# Tuning a minibinder against a PEP-CTERM protein

The target is a PEP-CTERM protein-sorting domain-containing protein from Phycisphaerales, possibly just one domain of it.

Target sequence: MKTTKLLTMLIALLTIAMMSQKSQAALVLDFDTDSYGNAIQAGQFIDNEYANWGINISAYNQYGPDYAITFDTAHPTGNDPDLETPGYNNSVDLHNVLIIADSITDNNNDDLVDDPNDQAGSFPGYIQFDFDADQSGDVTFSFLDIEESGGSISFLLDGVLQSGFSLAPNGDNGYSSFTRGAALFDSIKVHFAGSGALASVTVVPEPASMSLLAFGALMIGMRPKRKRVA

Starting 84-residue minibinder: MKRKRKNNFEDFLEELKELAGEENDEEFDREYEKYINSGEVKELFEEFIANSEDLGLSEEEQEYAAAFFAYEIIESIKARAKKQ

Folding the sequences together gives this model.
Amino acid sequence: MKTTKLLTMLIALLTIAMMSQKSQAALVLDFDTDSYGNAIQAGQFIDNEYANWGINISAYNQYGPDYAITFDTAHPTGNDPDLETPGYNNSVDLHNVLIIADSITDNNNDDLVDDPNDQAGSFPGYIQFDFDADQSGDVTFSFLDIEESGGSISFLLDGVLQSGFSLAPNGDNGYSSFTRGAALFDSIKVHFAGSGALASVTVVPEPASMSLLAFGALMIGMRPKRKRVA
Amino acid sequence: MKRKRKNNFEDFLEELKELAGEENDEEFDREYEKYINSGEVKELFEEFIANSEDLGLSEEEQEYAAAFFAYEIIESIKARAKKQ
């Protein structure tokens, strides 16, 4: 058997490679199914539904209560046909999407907002995603009905901006997606310039496995080579 | 000719300096100078503008987006100052 040190380094490298391969599995926040596999209802308040994946959601609303809620695009509410799918300017079937709530009225006391509608005031606020563990790389977003320019997506680490991107309008009832990211982040803010909805967020989970991978790569890179490589 | 764009870093920095002056806080001022002088804000701004141009945003649309960027930079400086 070769030296124990060399075998130990090979096992560590293979372990890191295997963990990196598993960390490529995507997590899709579609707002239809939570991280425990339970259905999400229309008008549901969204905060810890994805906590099993280490993701917590919050909202800021400049014109009202600070809640993110689901909106059923198949049965539009709030007299808001612009959030219908399939609709006039989209051919997708999204079911639930995530909005900053215009109102949180619950007259029938079922813990669901009675008449979901998005907060469509100018620069109405943001939806924030907080990660239990530091993340790295790309996140794919999809949006419905982003009519106004001036929105943005910010990737943050300990409250400090790591990357910022413009949120392009997709028109009335339109649907779009794009991929953005940062080298390291623990939260994302999606800033709305006006009306609109967040249809999905797709992440590659990077909790403890990325910390272990970064540590392993650092350990390998810091070890001096004692023999010349031929 | 009158310059109207906030997608130029020099004009952006002038606006950022006005916002920063409203803080009246020594730790914020120290972190502001460190952050600006490190070149990090310039790199972030250039990346943001390049993304906006790749999306085909007009100059007016870029000006609206830059307002959010300025606020996030101020919040970043506040976050750095709290860690001191």

The target's site mixes strands, including V160 through S166 and the nearby K189 and H191, with loops carrying F123, G150, D158 and A168. The binder faces it with helices 3 and 4.

Nothing here is measured in a lab: every structure and every outcome comes from computational prediction. Each trial makes one binder mutation in the incumbent, the best design so far.

## Trial 1: S76A

With S76A, the modelled complex seems far more loosely bound. In helix 4, S76 rests against target V160 and hydrogen-bonds to the L161 backbone. Alanine has no hydroxyl, and the variant finds no reliable placement, suggesting that this bond anchors the helix.

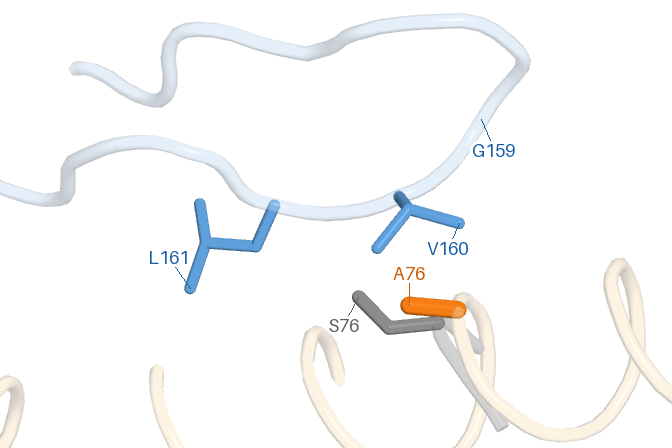
S76A laid onto the earlier design's pose near target G159, V160 and L161, with the old side chain gray, the new one orange and target residues blue. These views use one predicted model apiece and draw its polar contacts as dashes; the discussion ignores those that don't recur across predictions.

## Trial 2: S52Y

With S52Y, the binder is predicted to bind much less tightly. S52, in helix 3, hydrogen-bonds to target S166. The tyrosine version has no trustworthy pose, perhaps because its large ring holds the hydroxyl too far out to replace serine's.

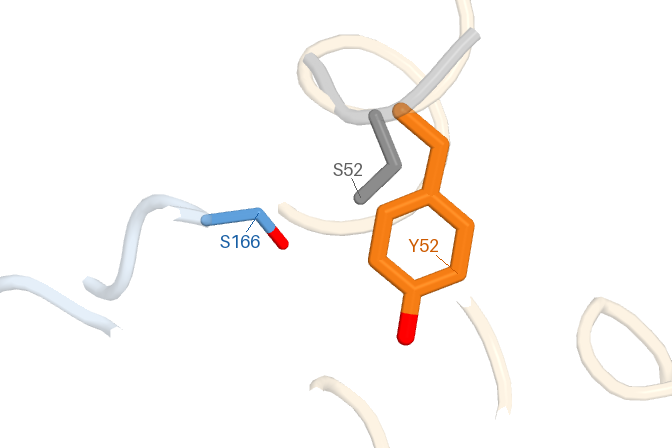
S52Y beside target S166.

## Trial 3: E75K

When you put E75K into the binder, predicted affinity falls sharply. E75, in helix 4, only grazes target G159, yet reversing its charge leaves the binding mode uncertain. So faint a contact does not explain the loss.

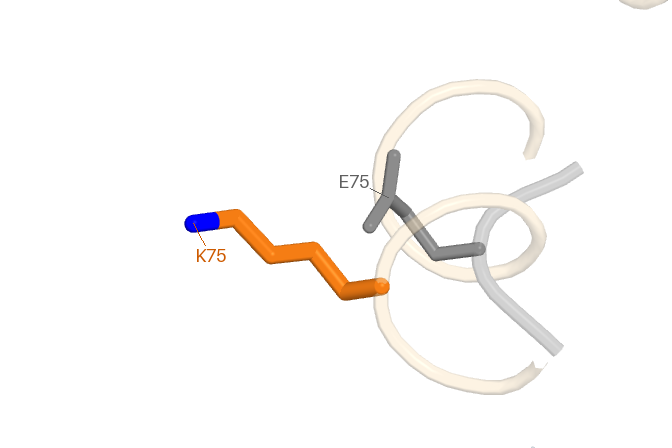
E75K, with no target residue close enough to draw.

## Trial 4: L55Q

For L55Q, the predicted call is enhanced binding. Leucine in helix 3 lies against target S166 and A168, whereas glutamine hydrogen-bonds to the backbone of both. Binder N51 gives up its own bond to the S166 backbone, but the trade looks worthwhile: exposed backbone probably suits an amide better than a hydrocarbon. This variant becomes the incumbent.

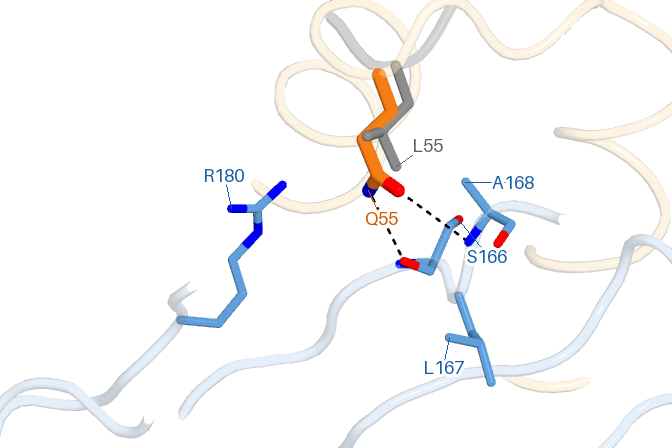
L55Q with target S166, L167, A168 and R180.

## Trial 5: F48T

Computed against the incumbent, F48T is strongly negative for binding. The F48 ring, in helix 3, sits against target F165. With small, polar threonine there, no convincing pose emerges, which points to the aromatic contact as an important support.

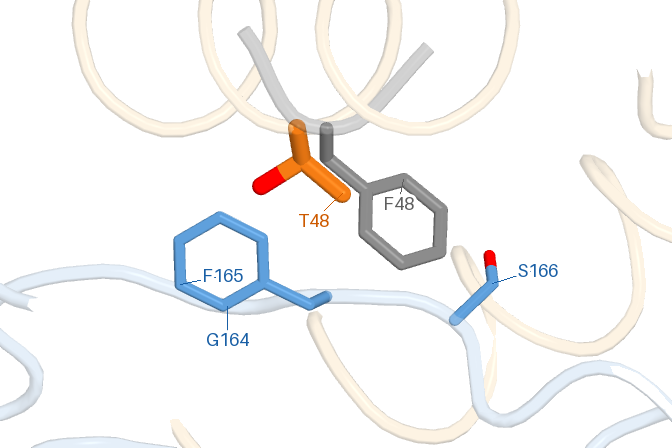
F48T with target G164, F165 and S166.

## Trial 6: Y35F

With Y35F, the predicted complex seems more loosely bound. From helix 2, Y35 brushes target V160 and L161, while phenylalanine brushes only V160. The hydroxyl apparently helps, though these marginal contacts don't show how.

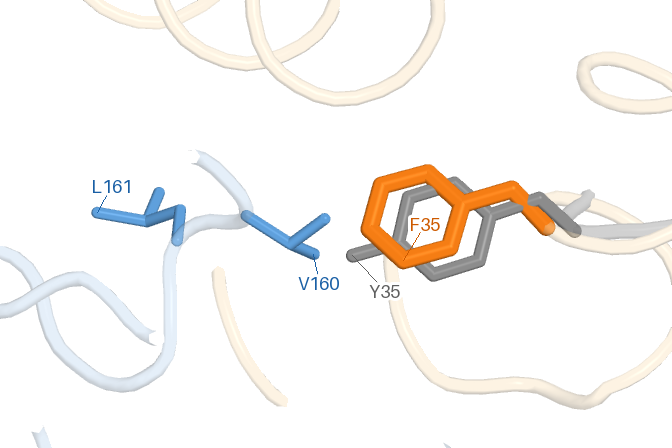
Y35F near target V160 and L161.

## Trial 7: F69Y

With F69Y, the modelled binder appears to hold the target less tightly. F69, in helix 4, leans on target L161. Tyrosine keeps that contact, reaches G164 and hydrogen-bonds to its backbone. An added bond need not be a net gain, possibly because the hydroxyl must shed water to make it.

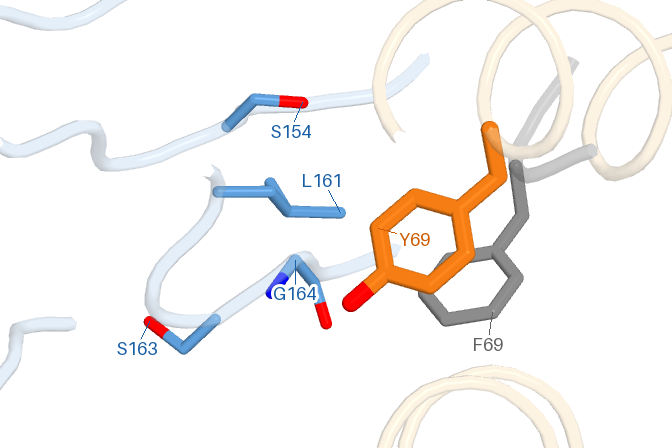
F69Y with target S154, L161, S163 and G164.

## Trial 8: S52Y

When you put S52Y into the incumbent, which now carries Q55, predicted affinity drops steeply again. Tyrosine loses serine's hydrogen bond to target S166 and merely skims G150, S152 and S166. Binder F48 also comes off target F165, and Q55 loses its bond to the A168 backbone. The bulky ring seems to unsettle its helix 3 neighbors.

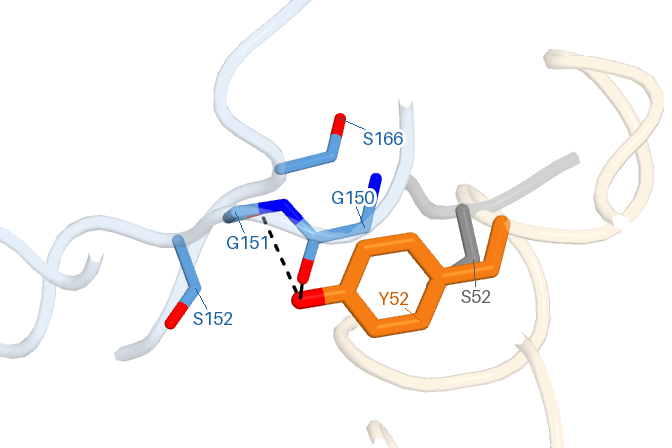
S52Y with target G150, G151, S152 and S166, the old binder laid onto the new pose.

## Trial 9: F68N

The prediction for F68N is improved binding. In the incumbent, this helix 4 phenylalanine contacts target H191; asparagine contacts F123 instead. Elsewhere, binder L44 meets target L161 and binder Y64 reaches S149 and G150, although S76 slips off V160. The smaller side chain may let the helices settle more comfortably. F68N joins L55Q in the incumbent.

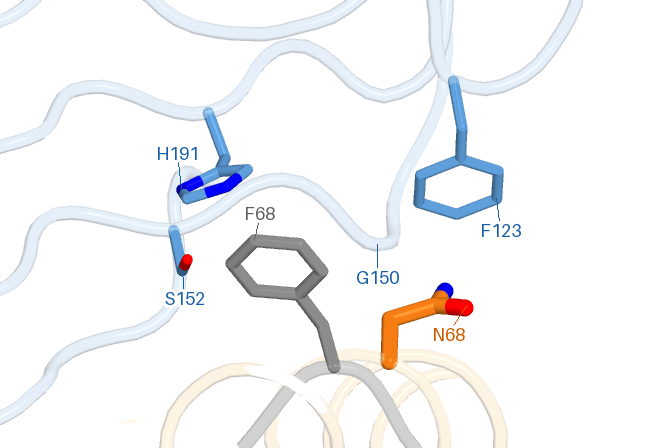
F68N with target F123, G150, S152 and H191.

## Trial 10: E72M

Computed against the incumbent, E72M is about flat for binding. E72, in helix 4, forms a salt bridge with target K189 and both touches and hydrogen-bonds to H191. Methionine instead lies against S152 and L161. Binder N68 gains a bond to the target's G150 backbone, while binder L44, Y64 and F69 lose contact with L161, F123 and G164, respectively. Gains and losses plausibly cancel, and E72 stays.

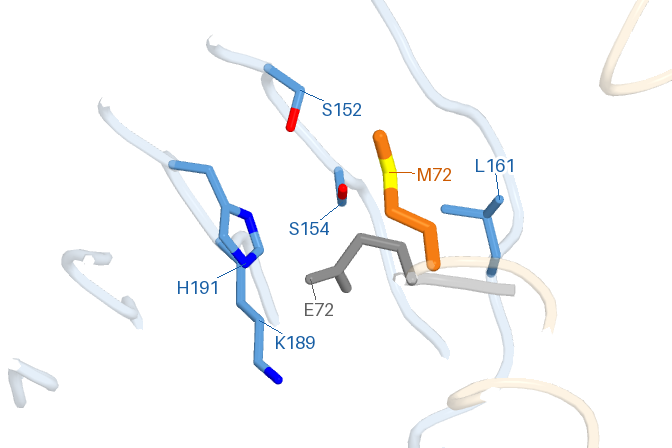
E72M with target S152, S154, L161, K189 and H191.

## Trial 11: A79M

With A79M, the computed complex seems about as tightly bound. Alanine and methionine both rest on target G159 from helix 4. The longer side chain finds no new partner, which may be why it adds nothing, and A79 is retained.

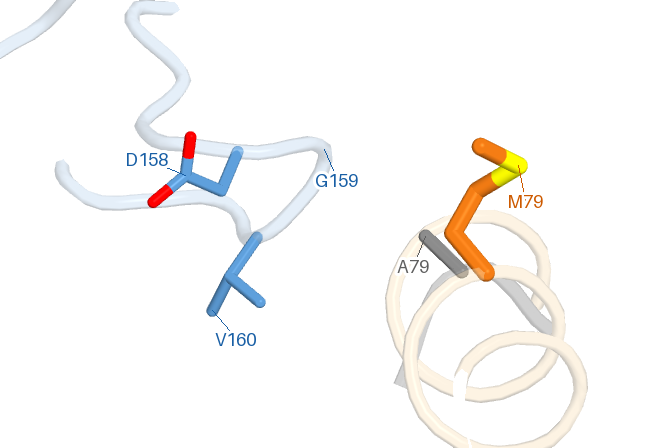
A79M with target D158, G159 and V160.

## Trial 12: F48Q

With F48Q, the binder is expected to bind far less tightly. F48 now spans target G164, F165 and S166, but glutamine only grazes G164 and S166. Binder S76 regains target V160, yet binder L44, F69 and E72 lose their packing against L161, G164 and H191, respectively. As with threonine, a polar side chain seems a poor substitute for the broad, hydrophobic ring.

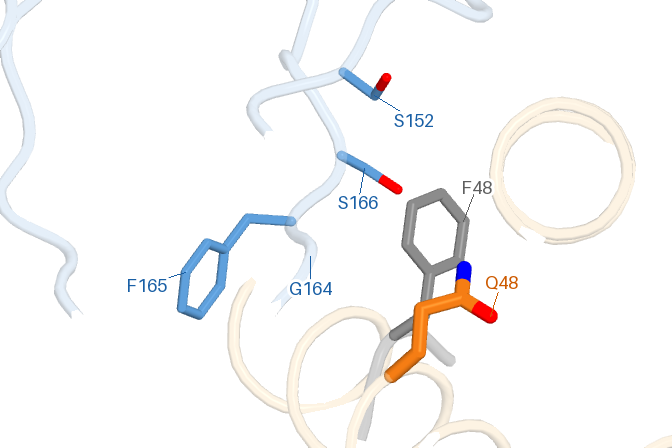
F48Q with target S152, G164, F165 and S166.

## Trial 13: K83Q

When you put K83Q into the binder, predicted affinity rises. In the incumbent, K83 of helix 4 touches target D158 and hydrogen-bonds to its backbone. Glutamine keeps just the bond, and binder S76 returns to target V160. A neutral amide appears sufficient here, and the restored packing may account for the gain. K83Q enters the incumbent.

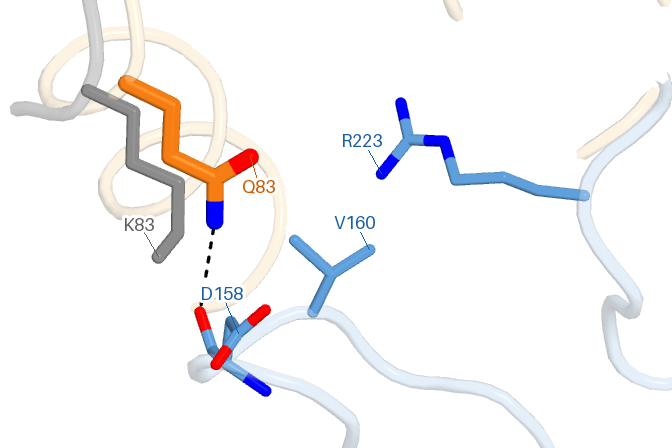
K83Q with target D158, V160 and R223.

## Trial 14: V41I

For V41I, the predicted call is essentially unchanged binding. Neither side chain makes lasting contact with the target from this spot in helix 3. Binder S76 loses touch with target V160 at no evident cost, so that contact alone probably isn't decisive. V41 remains.

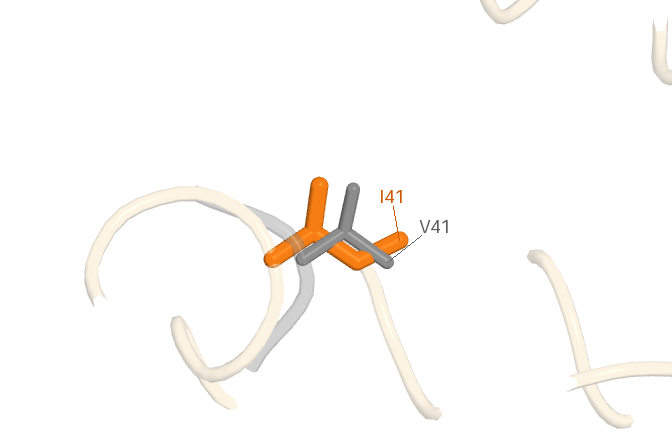
V41I, with no target residue near enough to show.

## Trial 15: A65M

Computed against the incumbent, A65M is heavily negative for binding. A65, in helix 4, sits against target G150. Methionine keeps that contact and extends to S166, but binder E47 parts from target F165 and binder F69 from G164. The extra bulk likely crowds a close fit.

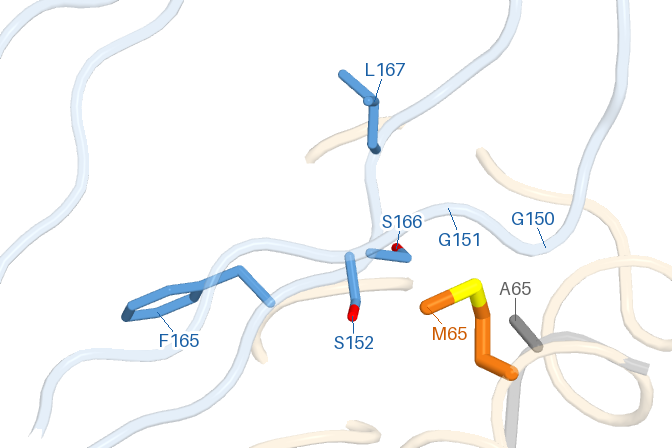
A65M with target G150, G151, S152, F165, S166 and L167.

## Trial 16: E46D

With E46D, the modelled complex seems roughly as tightly bound. Neither acid at this helix 3 position has a persistent target partner, so shortening the side chain presumably matters little. The incumbent keeps E46.

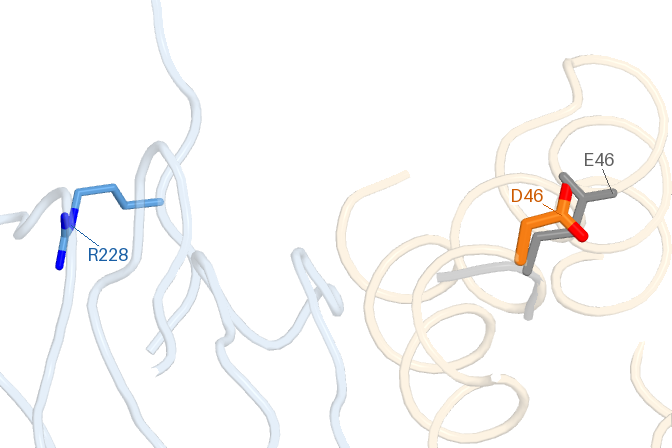
E46D with target R228.

## What this target wants

The best design carries L55Q, F68N and K83Q. It is predicted to bind far better than the start, with a confidently modelled interface.

Final sequence: MKRKRKNNFEDFLEELKELAGEENDEEFDREYEKYINSGEVKELFEEFIANSEDQGLSEEEQEYAAANFAYEIIESIKARAKQQ

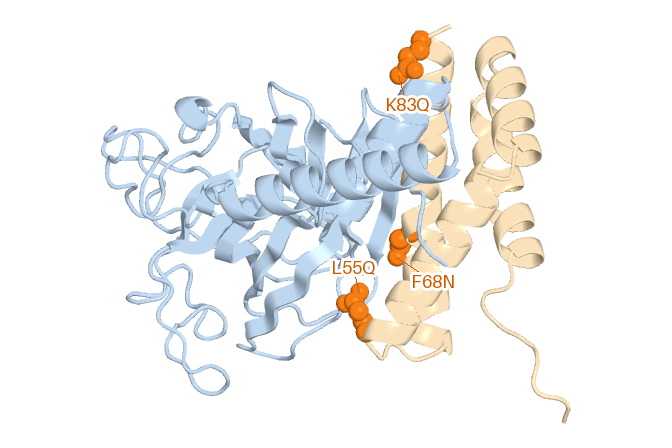
The final complex, with the target pale blue, the binder pale orange and side chains that differ from the start as orange spheres.

On binder helix 3, the predictions favor a large hydrophobic ring at 48 against target F165, a small hydrogen-bonding serine at 52 for S166, and glutamine at 55 for the S166 and A168 backbone.

On helix 4, they favor alanine at 65 against target G150, asparagine over phenylalanine at 68, and phenylalanine over tyrosine at 69 beside L161. Serine at 76 and glutamine at 83 supply bonds to the backbone of L161 and D158. Position 72 accepts either glutamate's polar contacts or methionine's packing, and binder positions 41, 46 and 79 tolerate the swaps tried.

The predictions argue against bulk at binder positions 52 and 65, smaller polar residues at 48, lysine at 75, and removing the hydroxyl at 35 or 76. Overall, they favor compact side chains where the fit is close and neutral hydrogen-bonding groups where the target exposes backbone at the site's edges.